The target is a putative pre-16S rRNA nuclease: MRILGLDFGSKTVGVAVSDELLITAQGVEIVRRKSPSKLRQTLARIEEIIAEYKVDRIVLGYPKNMNNTEGERCEKTKEFGDMLARRTGLEVIYWDERLTTVAADRSMMETGIRRENRKEFVDEIAAIFILQGYLDYLSNSRS

The starting design is a minibinder of 64 residues: QELSPEEVLQYFVEANRANMRRLARRYFGDDPDPEDIRIVRIMSSLLLKKGMERFSRQLRRMEQ

Folding the sequences together gives this model.
């Protein structure tokens, strides 16, 4: 069993994959799109990654307590998750990225991020944090 | 496969190091500046902290 972790952004999706032991999350890539609404190629690429790694479950990050601007982002995240579930037939679990968001924001604010590659690195790490949080949850709540 | 808590921790630490080296090279190449290195160290440290929390809980179960 491998689990896919996704960080859905306005023009990107950060992708991480677990090992078969469900111990660690590893970064795979950032899938980019031209505009927030152009999802077809993004979904197709994620389906290719699912097939390549033989993924059995999807974890999709989103903020807790949806409201105003973050509410709009969470609505888009749910639409994306629904499309993924329909296209793949896999379970999509929504995961609270509150800790991940705080760490990324603090690091970016401290560095005054002005380089695209730093932003890209942090975005990849965000997907890792989402998936790693879920793997830690599974380890602690095994029944 | 059944790993001891120590083996899980060692596996996690090694995998995290390899993952961070690979990602750092991918995004920063051979020319990382001090802030690039700092970002990598902060993110690696946060990921290691999560693994250490899991390991600590498993050690407590062994004491019972």
């Amino acid at each position: 069993m491998r689990i896919l972790g996704l960080d859905f952004g306005s023009k990107t999706v950060g992708v991480a994959v677990s090992d078969e032991l469900l111990i660690t999350a590893q970064g795979v890539e950032i899938v980019r799109r031209k505009s927030p609404s152009k999802l077809r190629q993004t979904l197709a690429r994620i389906e290719e990654i699912i097939a390549e790694y033989k993924v059995d479950r999807i974890v999709l990050g989103y903020p807790k307590n949806m409201n105003n601007t973050e509410g709009e982002r969470c609505e888009k995240t749910k639409e994306f998750g629904d499309m993924l579930a329909r296209r793949t037939g896999l379970e999509v679990i929504y995961w609270d990225e509150r800790l991940t968001t705080v760490a990324a924001d603090r690091s970016m604010m401290e560095t005054g991020i002005r380089r695209e590659n730093r932003k890209e690195f942090v975005d990849e790490i965000a997907a890792i944090f989402i998936l790693q949080g879920y793997l830690d949850y599974l380890s602690n709540s095994r029944s | 496969q059944e790993l001891s808590p120590e083996e899980v921790l060692q596996y996690f630490v090694e995998a995290n190091r390899a993952n961070m080296r690979r990602l750092a090279r991918r995004y920063f190449g051979d020319d990382p500046d001090p802030e690039d290195i700092r970002i990598v160290r902060i993110m690696s440290s946060l990921l290691l902290k999560k693994g250490m929390e899991r390991f600590s809980r498993q050690l407590r179960r062994m004491e019972q």

The site includes a strand edge around target Gly27, a neighbouring loop carrying target Ile23 and Thr24, and a helical face displaying the hydrophobic target residues Phe121, Ile125, Ile128 and Phe129. Target Arg118, Glu124 and Asp136 supply charges nearby. The binder lays two helices across this surface.

All structures and binding outcomes here come from computation, and none has been measured in a laboratory. Each trial mutates the template, meaning the best design so far, and is compared with it. Residues belong to the binder unless marked as the target's.

Trial 1 makes two mutations in the first helix, Val8 to Gln and Asn19 to Gln. Val8 rests on target Ile23, while Asn19 touches target Gln26 and hydrogen-bonds to the backbone of target Gly27. The pair is predicted to be beneficial, and this design becomes the template. Both glutamines keep the old contacts, and Gln19 adds a hydrogen bond to the backbone of target Ala25. Nearby, Asn16 gains one to target Thr24. Glutamine's extra methylene may help its amide span the strand edge, though neither mutation is tested alone.

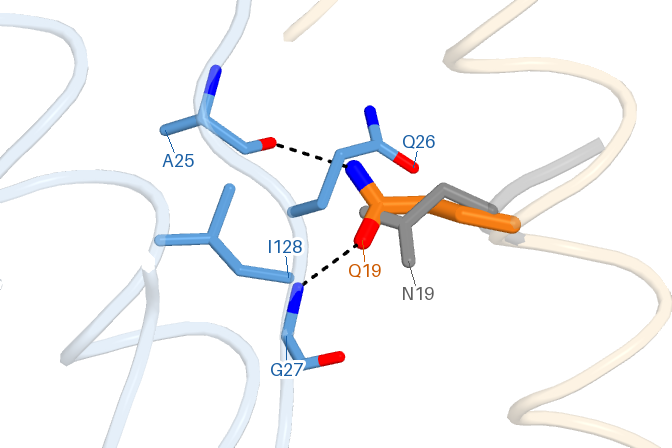
Asn19 to Gln beside target Ala25, Gln26 and Gly27, with the old side chain gray, the new one orange and target residues blue. In every panel, a dashed line is a polar contact in that particular model; a bond that most other predictions lack is treated as absent in the text.

Trial 2 changes Asp33 to His in the loop between the helices. In this template, Asp33 has no lasting contact with the target. The mutation is predicted to be neutral and is not kept. His33 only grazes target Arg118, so there is probably little interaction to gain or lose.

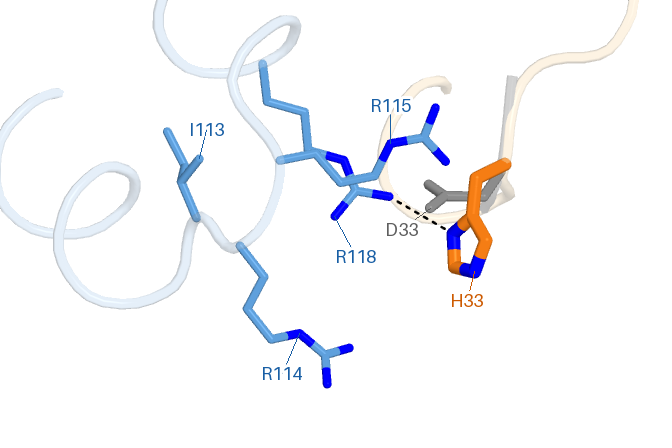
Asp33 to His near target Arg115 and Arg118.

Trial 3 changes Lys50 to Met in the second helix, where the lysine lies against target Phe129. By the model, the variant is more likely to bind, and it becomes the template. Met50 contacts target Thr100, Val102 and Gln132 as well as Phe129, and Glu53 gains a hydrogen bond to target Thr101. Methionine is flexible like lysine but uncharged, so it can probably settle into this partly hydrophobic patch without the cost of burying a charge.

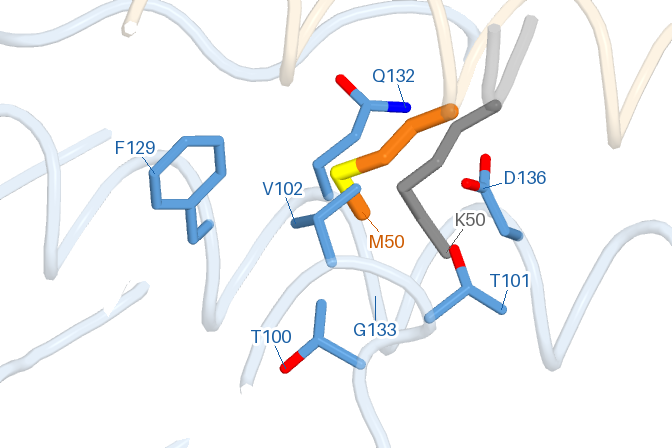
Lys50 to Met among target Thr100, Val102, Phe129 and Gln132.

Trial 4 changes Ile42 to Leu, at a second-helix position touching target Met109. The score does not separate the variant from the template, which stays. Leu42 touches the same methionine, suggesting that either branching pattern serves for this hydrophobic contact.

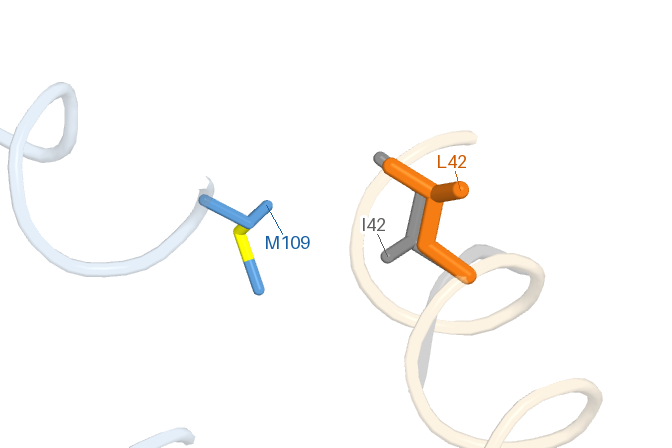
Ile42 to Leu beside target Met109.

Trial 5 combines Tyr27 to His with Met43 to Pro. Tyr27, late in the first helix, lies against target Glu120, Phe121 and Glu124, hydrogen-bonding to that last glutamate and, through its backbone, to target Asn117. Met43, in the second helix, contacts target Met109, Phe121, Val122, Ile125 and Phe129. The pair is predicted to be strongly deleterious and is dropped. His27 keeps the bond to target Glu124, but Pro43 loses the hydrophobic cluster and the binder shifts on the target. Proline is short and lacks the amide hydrogen a helix needs, making it the likelier cause.

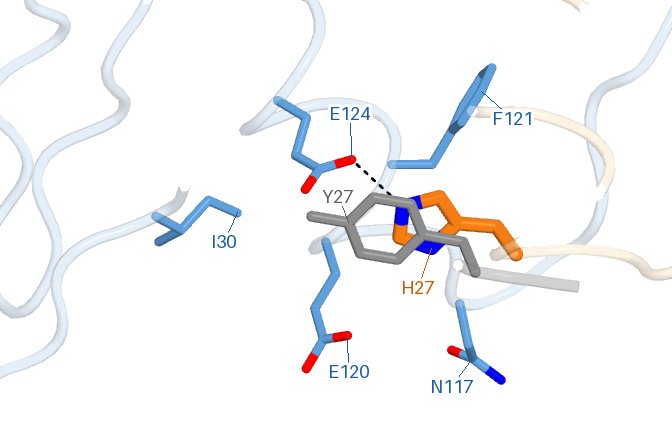
Tyr27 to His with target Glu120, Phe121 and Glu124.

Trial 6 pairs Tyr27 to His with Ile39 to Leu. Tyr27 has the contacts just described, and Ile39, in the second helix, touches target Met109, Arg118 and Phe121. This design is about as likely to bind as the template, by the model, and is not adopted. His27 preserves both hydrogen bonds, while Leu39 trades target Met109 for target Ile113 and Val122. Tolerance of histidine here points further toward proline as the problem in trial 5.

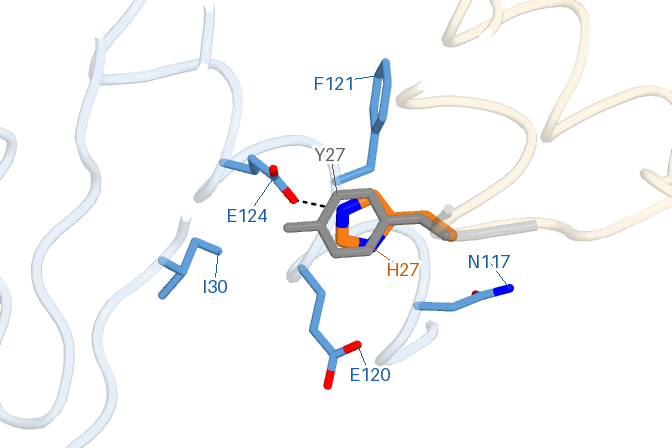
Tyr27 to His near target Asn117, Phe121 and Glu124.

Trial 7 makes Arg22 to Asn together with Ile42 to Leu. Arg22, in the first helix, hydrogen-bonds to the backbone of target Gly27, and Ile42 touches target Met109. The predicted effect is neutral, leaving the template unchanged. Asn22 makes no persistent contact, Leu42 keeps its partner, and Arg61 gains a hydrogen bond to target Asn140. The Arg22 bond may be dispensable, or its loss may be offset.

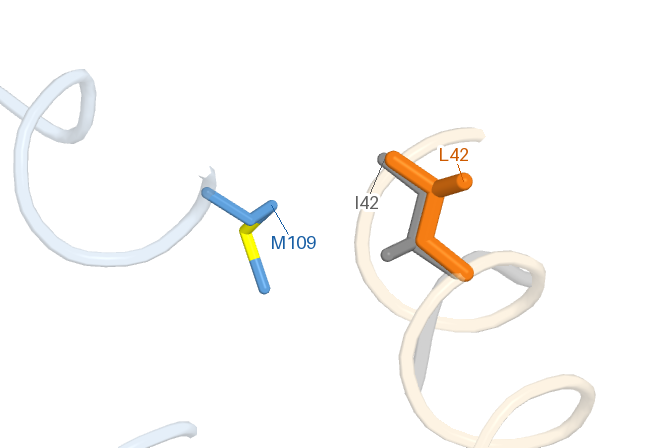
Ile42 to Leu next to target Met109.

Trial 8 changes Leu23 to Trp and Met50 to Ser. From the first helix, Leu23 meets target Phe121 and Glu124, while Met50 occupies the patch around target Val102 and Phe129. The variant is far inferior by the score and is discarded. Trp23 touches target Phe121 and Ile125, and Met20 loses its contact with that isoleucine. Ser50 exchanges its packing for a hydrogen bond to target Asp136. Crowding at one position and an unfilled space at the other could both contribute.

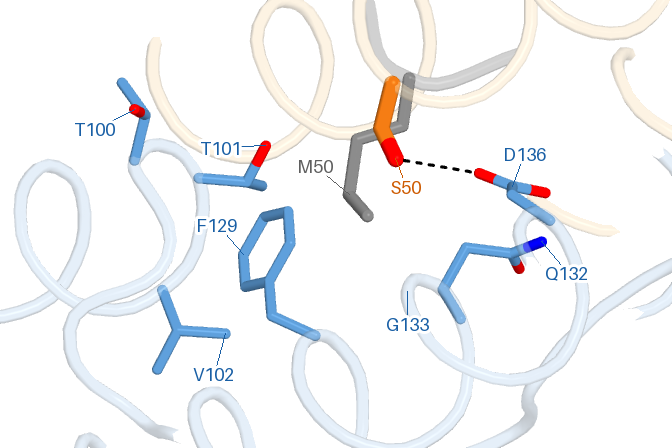
Met50 to Ser with target Val102, Phe129, Gln132 and Asp136.

Trial 9 combines Tyr27 to Phe with Ile39 to Leu. Both original residues touch target Phe121, and the tyrosine also bonds to target Asn117 and Glu124. The design ties with the template by the score and is set aside. Phe27 loses those hydrogen bonds but retains the ring's packing, and Leu39 sits as in trial 6. The ring therefore seems to matter more than the hydroxyl.

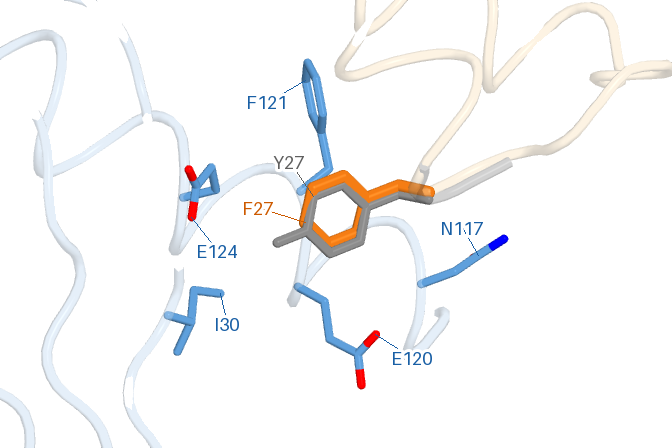
Tyr27 to Phe beside target Glu120, Phe121 and Glu124.

Trial 10 makes Leu23 to Arg and Leu46 to Tyr. Leu23 touches target Phe121 and Glu124, and Leu46, in the second helix, touches target Val102, Asp105, Arg106 and Phe129. By the model, the result is much less likely to bind, so the template stands. Arg23 forms a salt bridge with target Glu124 and bonds to the backbone of target Gly27, which Arg22 releases. Tyr46 gains target Met109 but loses target Val102 and Arg106. New polar bonds apparently do not make up for disturbing the fit of the leucines, though the share of each mutation is unknown.

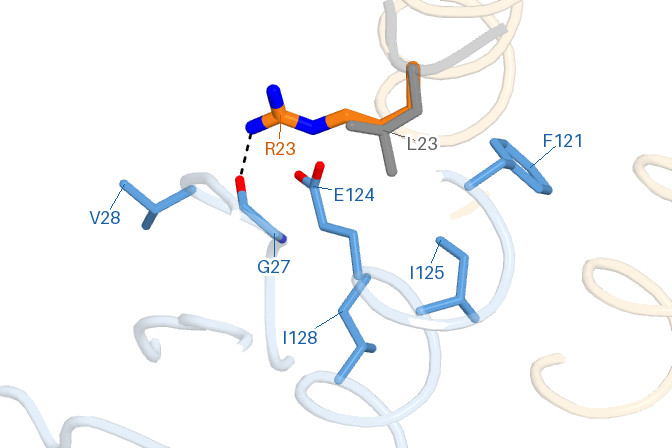
Leu23 to Arg near target Gly27, Phe121 and Glu124.

Trial 11 changes Asn16 to Tyr and Asp36 to Ala. Asn16 hydrogen-bonds to target Thr24, and Asp36, early in the second helix, forms a salt bridge with target Arg118. The combination is predicted to be highly deleterious and is rejected. Tyr16 finds no stable partner, and Ala36 only brushes the arginine. The lost charge pair, the lost hydrogen bond or the bulk of tyrosine could each be involved.

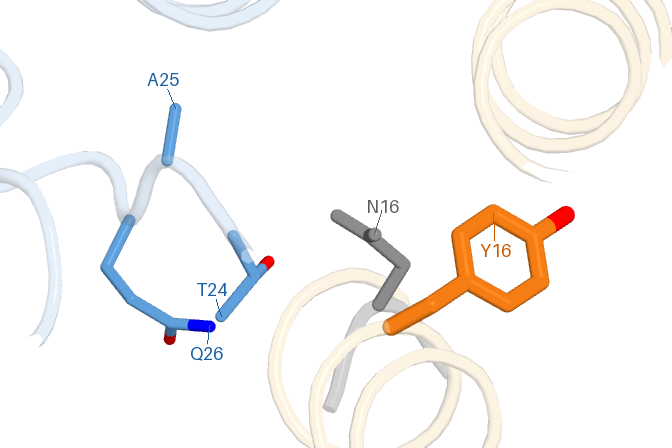
Asn16 to Tyr beside target Thr24, Ala25 and Gln26.

Trial 12 changes only Asn16 to Ser, again replacing the side chain bonded to target Thr24. The mutation is predicted to be neutral and is not carried forward. Ser16 scarcely reaches the threonine, so losing this hydrogen bond is unlikely by itself to explain trial 11.

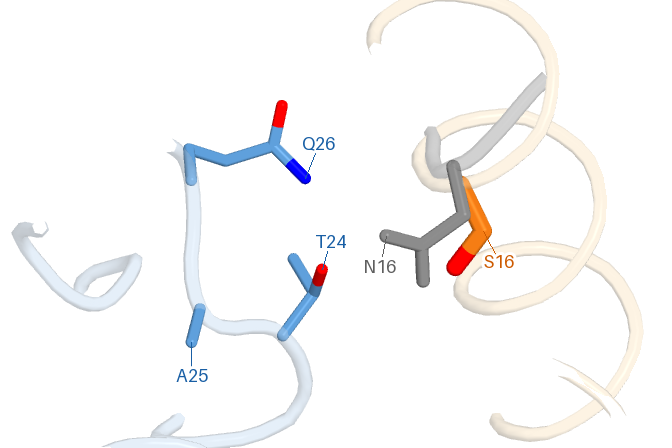
Asn16 to Ser beside target Thr24, Ala25 and Gln26.

Trial 13 changes Met50 to His, where the methionine contacts target Thr100, Val102, Phe129 and Gln132. The variant is inferior by the score, and methionine stays. His50 gains a hydrogen bond to target Asp136 but loses target Thr100 and Val102. A rigid polar ring probably follows this surface less well than a flexible nonpolar chain.

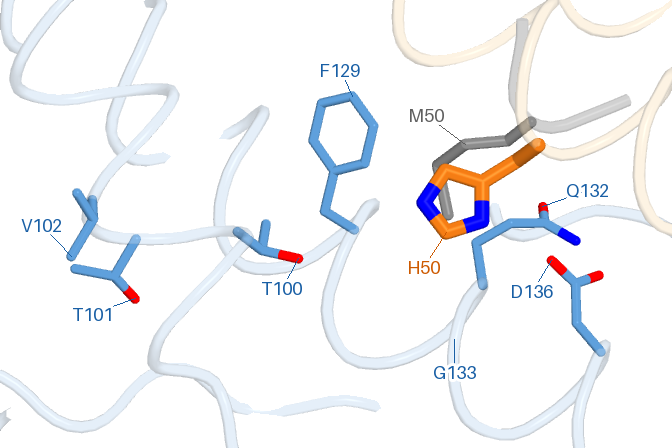
Met50 to His among target Thr100, Val102, Phe129 and Asp136.

Trial 14 pairs Ile39 to Leu with Lys49 to Glu. Ile39 touches target Met109, Arg118 and Phe121, while Lys49, farther along the same helix, touches target Val102 and forms a salt bridge with target Asp105. Binding is about equally likely, by the model, and neither mutation is kept. Leu39 again reaches target Ile113 and Val122. Glu49 retains the valine contact without the salt bridge, which may be worth little because water competes for surface charges.

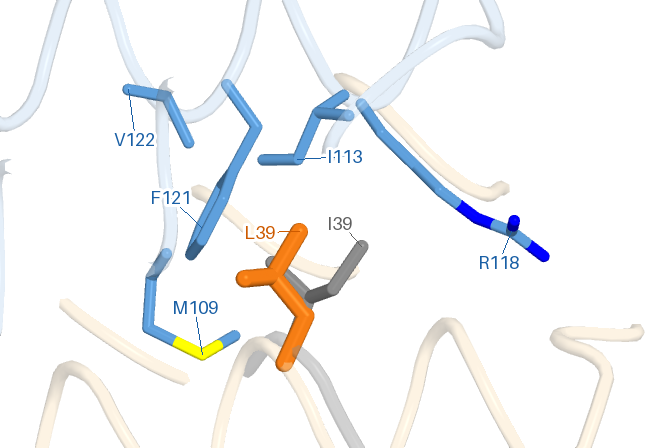
Ile39 to Leu with target Met109, Ile113, Arg118, Phe121 and Val122.

Trial 15 changes Gln19 to Ser. The glutamine lies against target Gln26 and bonds to the backbone of target Ala25 and Gly27. By the score the variant is far inferior, so Gln19 remains. Ser19 makes neither bond and only skims the strand, and some packing is lost in both helices. Serine is polar but presumably too short, which supports the idea that Gln19 anchors the binder at the strand edge.

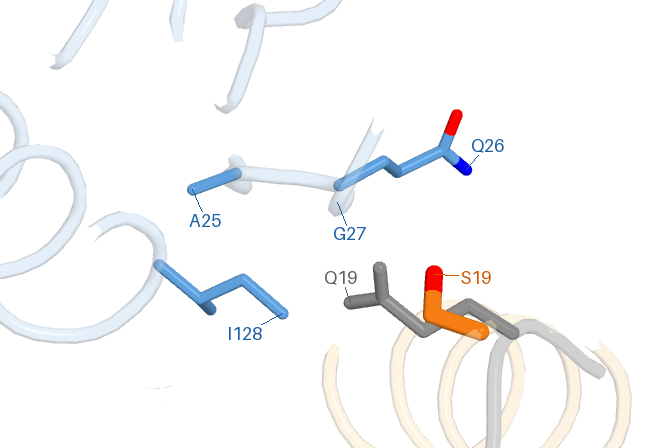
Gln19 to Ser near target Ala25, Gln26 and Gly27.

Trial 16 changes Arg26 to Lys, at a first-helix position that forms a salt bridge with target Glu124. The prediction is neutral, and the template keeps arginine. Lys26 makes the same bridge, so either positive side chain appears adequate.

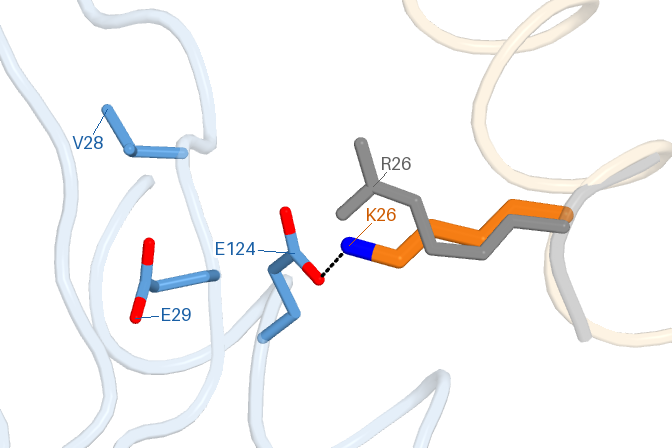
Arg26 to Lys with target Val28, Glu29 and Glu124.

Trial 17 changes Leu3 to Val in the N-terminal loop, where the leucine touches target Leu21. The variant is level with the template by the score and is not retained. The shorter Val3 loses that contact, and Tyr11 loses its hydrogen bond to target Asp19, suggesting that these peripheral interactions contribute little.

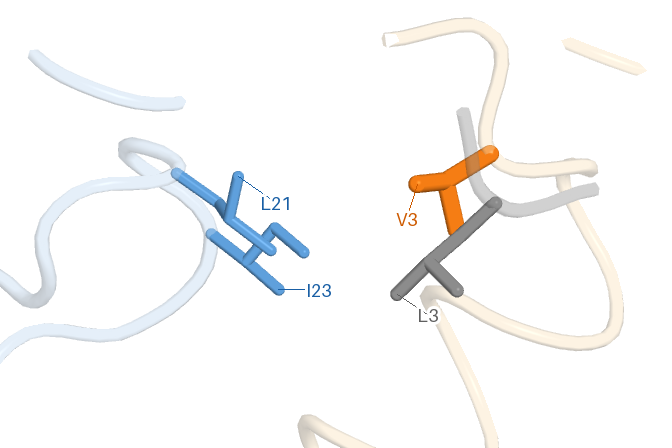
Leu3 to Val near target Leu21 and Ile23.

Trial 18 combines Phe12 to Tyr with Ile39 to Leu. Phe12, in the first helix, rests on target Ile23, Thr24 and Gln132, and Ile39 on target Met109, Arg118 and Phe121. The pair is predicted to be neutral and leaves the template as it is. Tyr12 keeps the same partners, while Leu39 swaps target Met109 for target Val122. There seems to be room for a hydroxyl on the ring.

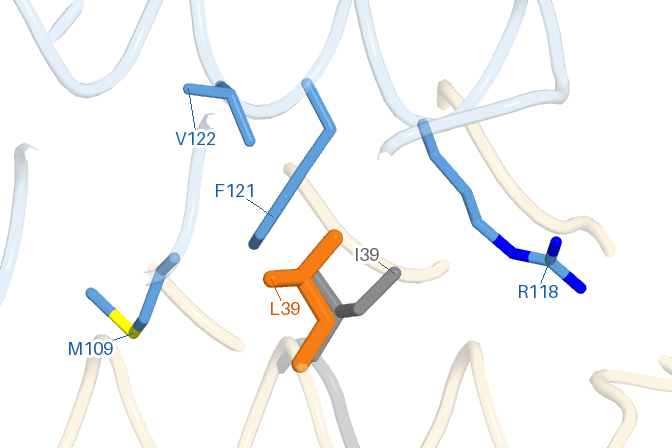
Ile39 to Leu among target Met109, Arg118, Phe121 and Val122.

Trial 19 makes Met50 to Ser alone, replacing the side chain that touches target Thr100, Val102, Phe129 and Gln132. The design is less likely to bind, by the model, and is dropped. Ser50 bonds to target Asp136 but gives up the packing, and as with histidine the exchange appears unfavorable. The larger predicted loss in trial 8 suggests that Trp23 adds a cost there.

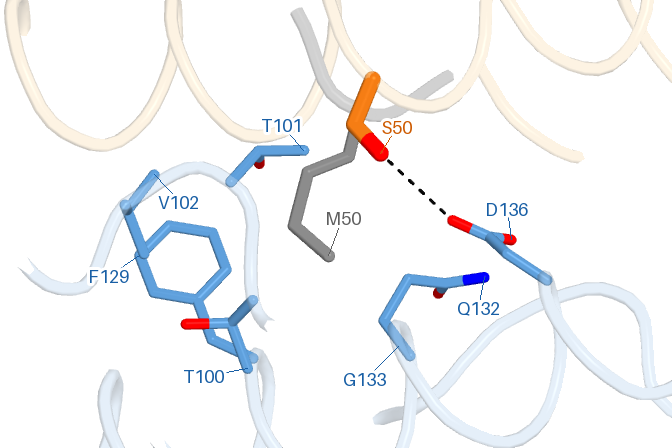
Met50 to Ser near target Thr100, Val102, Phe129 and Asp136.

The best design overall carries Val8 to Gln, Asn19 to Gln and Lys50 to Met. It is far superior to the start by the score, and its interface is predicted with confidence. Its sequence is: QELSPEEQLQYFVEANRAQMRRLARRYFGDDPDPEDIRIVRIMSSLLLKMGMERFSRQLRRMEQ

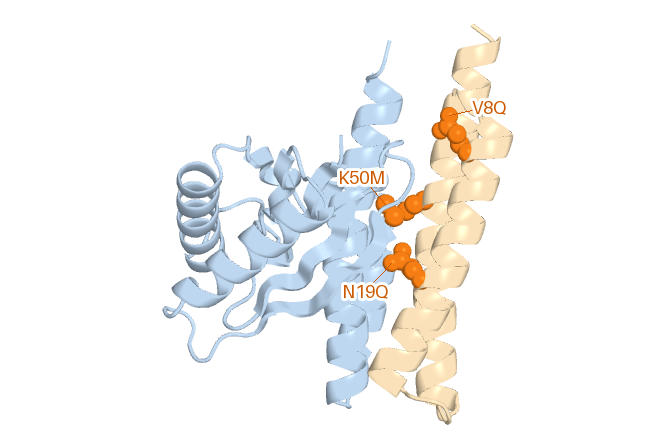
The whole final complex, with the target pale blue, the binder pale orange and side chains that differ from the start as orange spheres.

For this target, the predictions favor a polar anchor on the strand edge beside broad hydrophobic packing. The clearest preferences are glutamine at position 19, long enough to bond to the backbone of target Ala25 and Gly27, and a flexible nonpolar methionine at position 50, against target Val102 and Phe129. Leu23, Met43 and Leu46 also look worth preserving, as does Asp36 opposite target Arg118, although that evidence comes from paired mutations. Position 27 accepts each aromatic ring tried, positions 39 and 42 take isoleucine or leucine, and position 26 takes arginine or lysine.

The predictions argue against shortening residue 19 or trading the packing at position 50 for a hydrogen bond. With less certainty, they also discourage proline at 43, bulky or charged replacements at 23, and tyrosine at 16 or 46.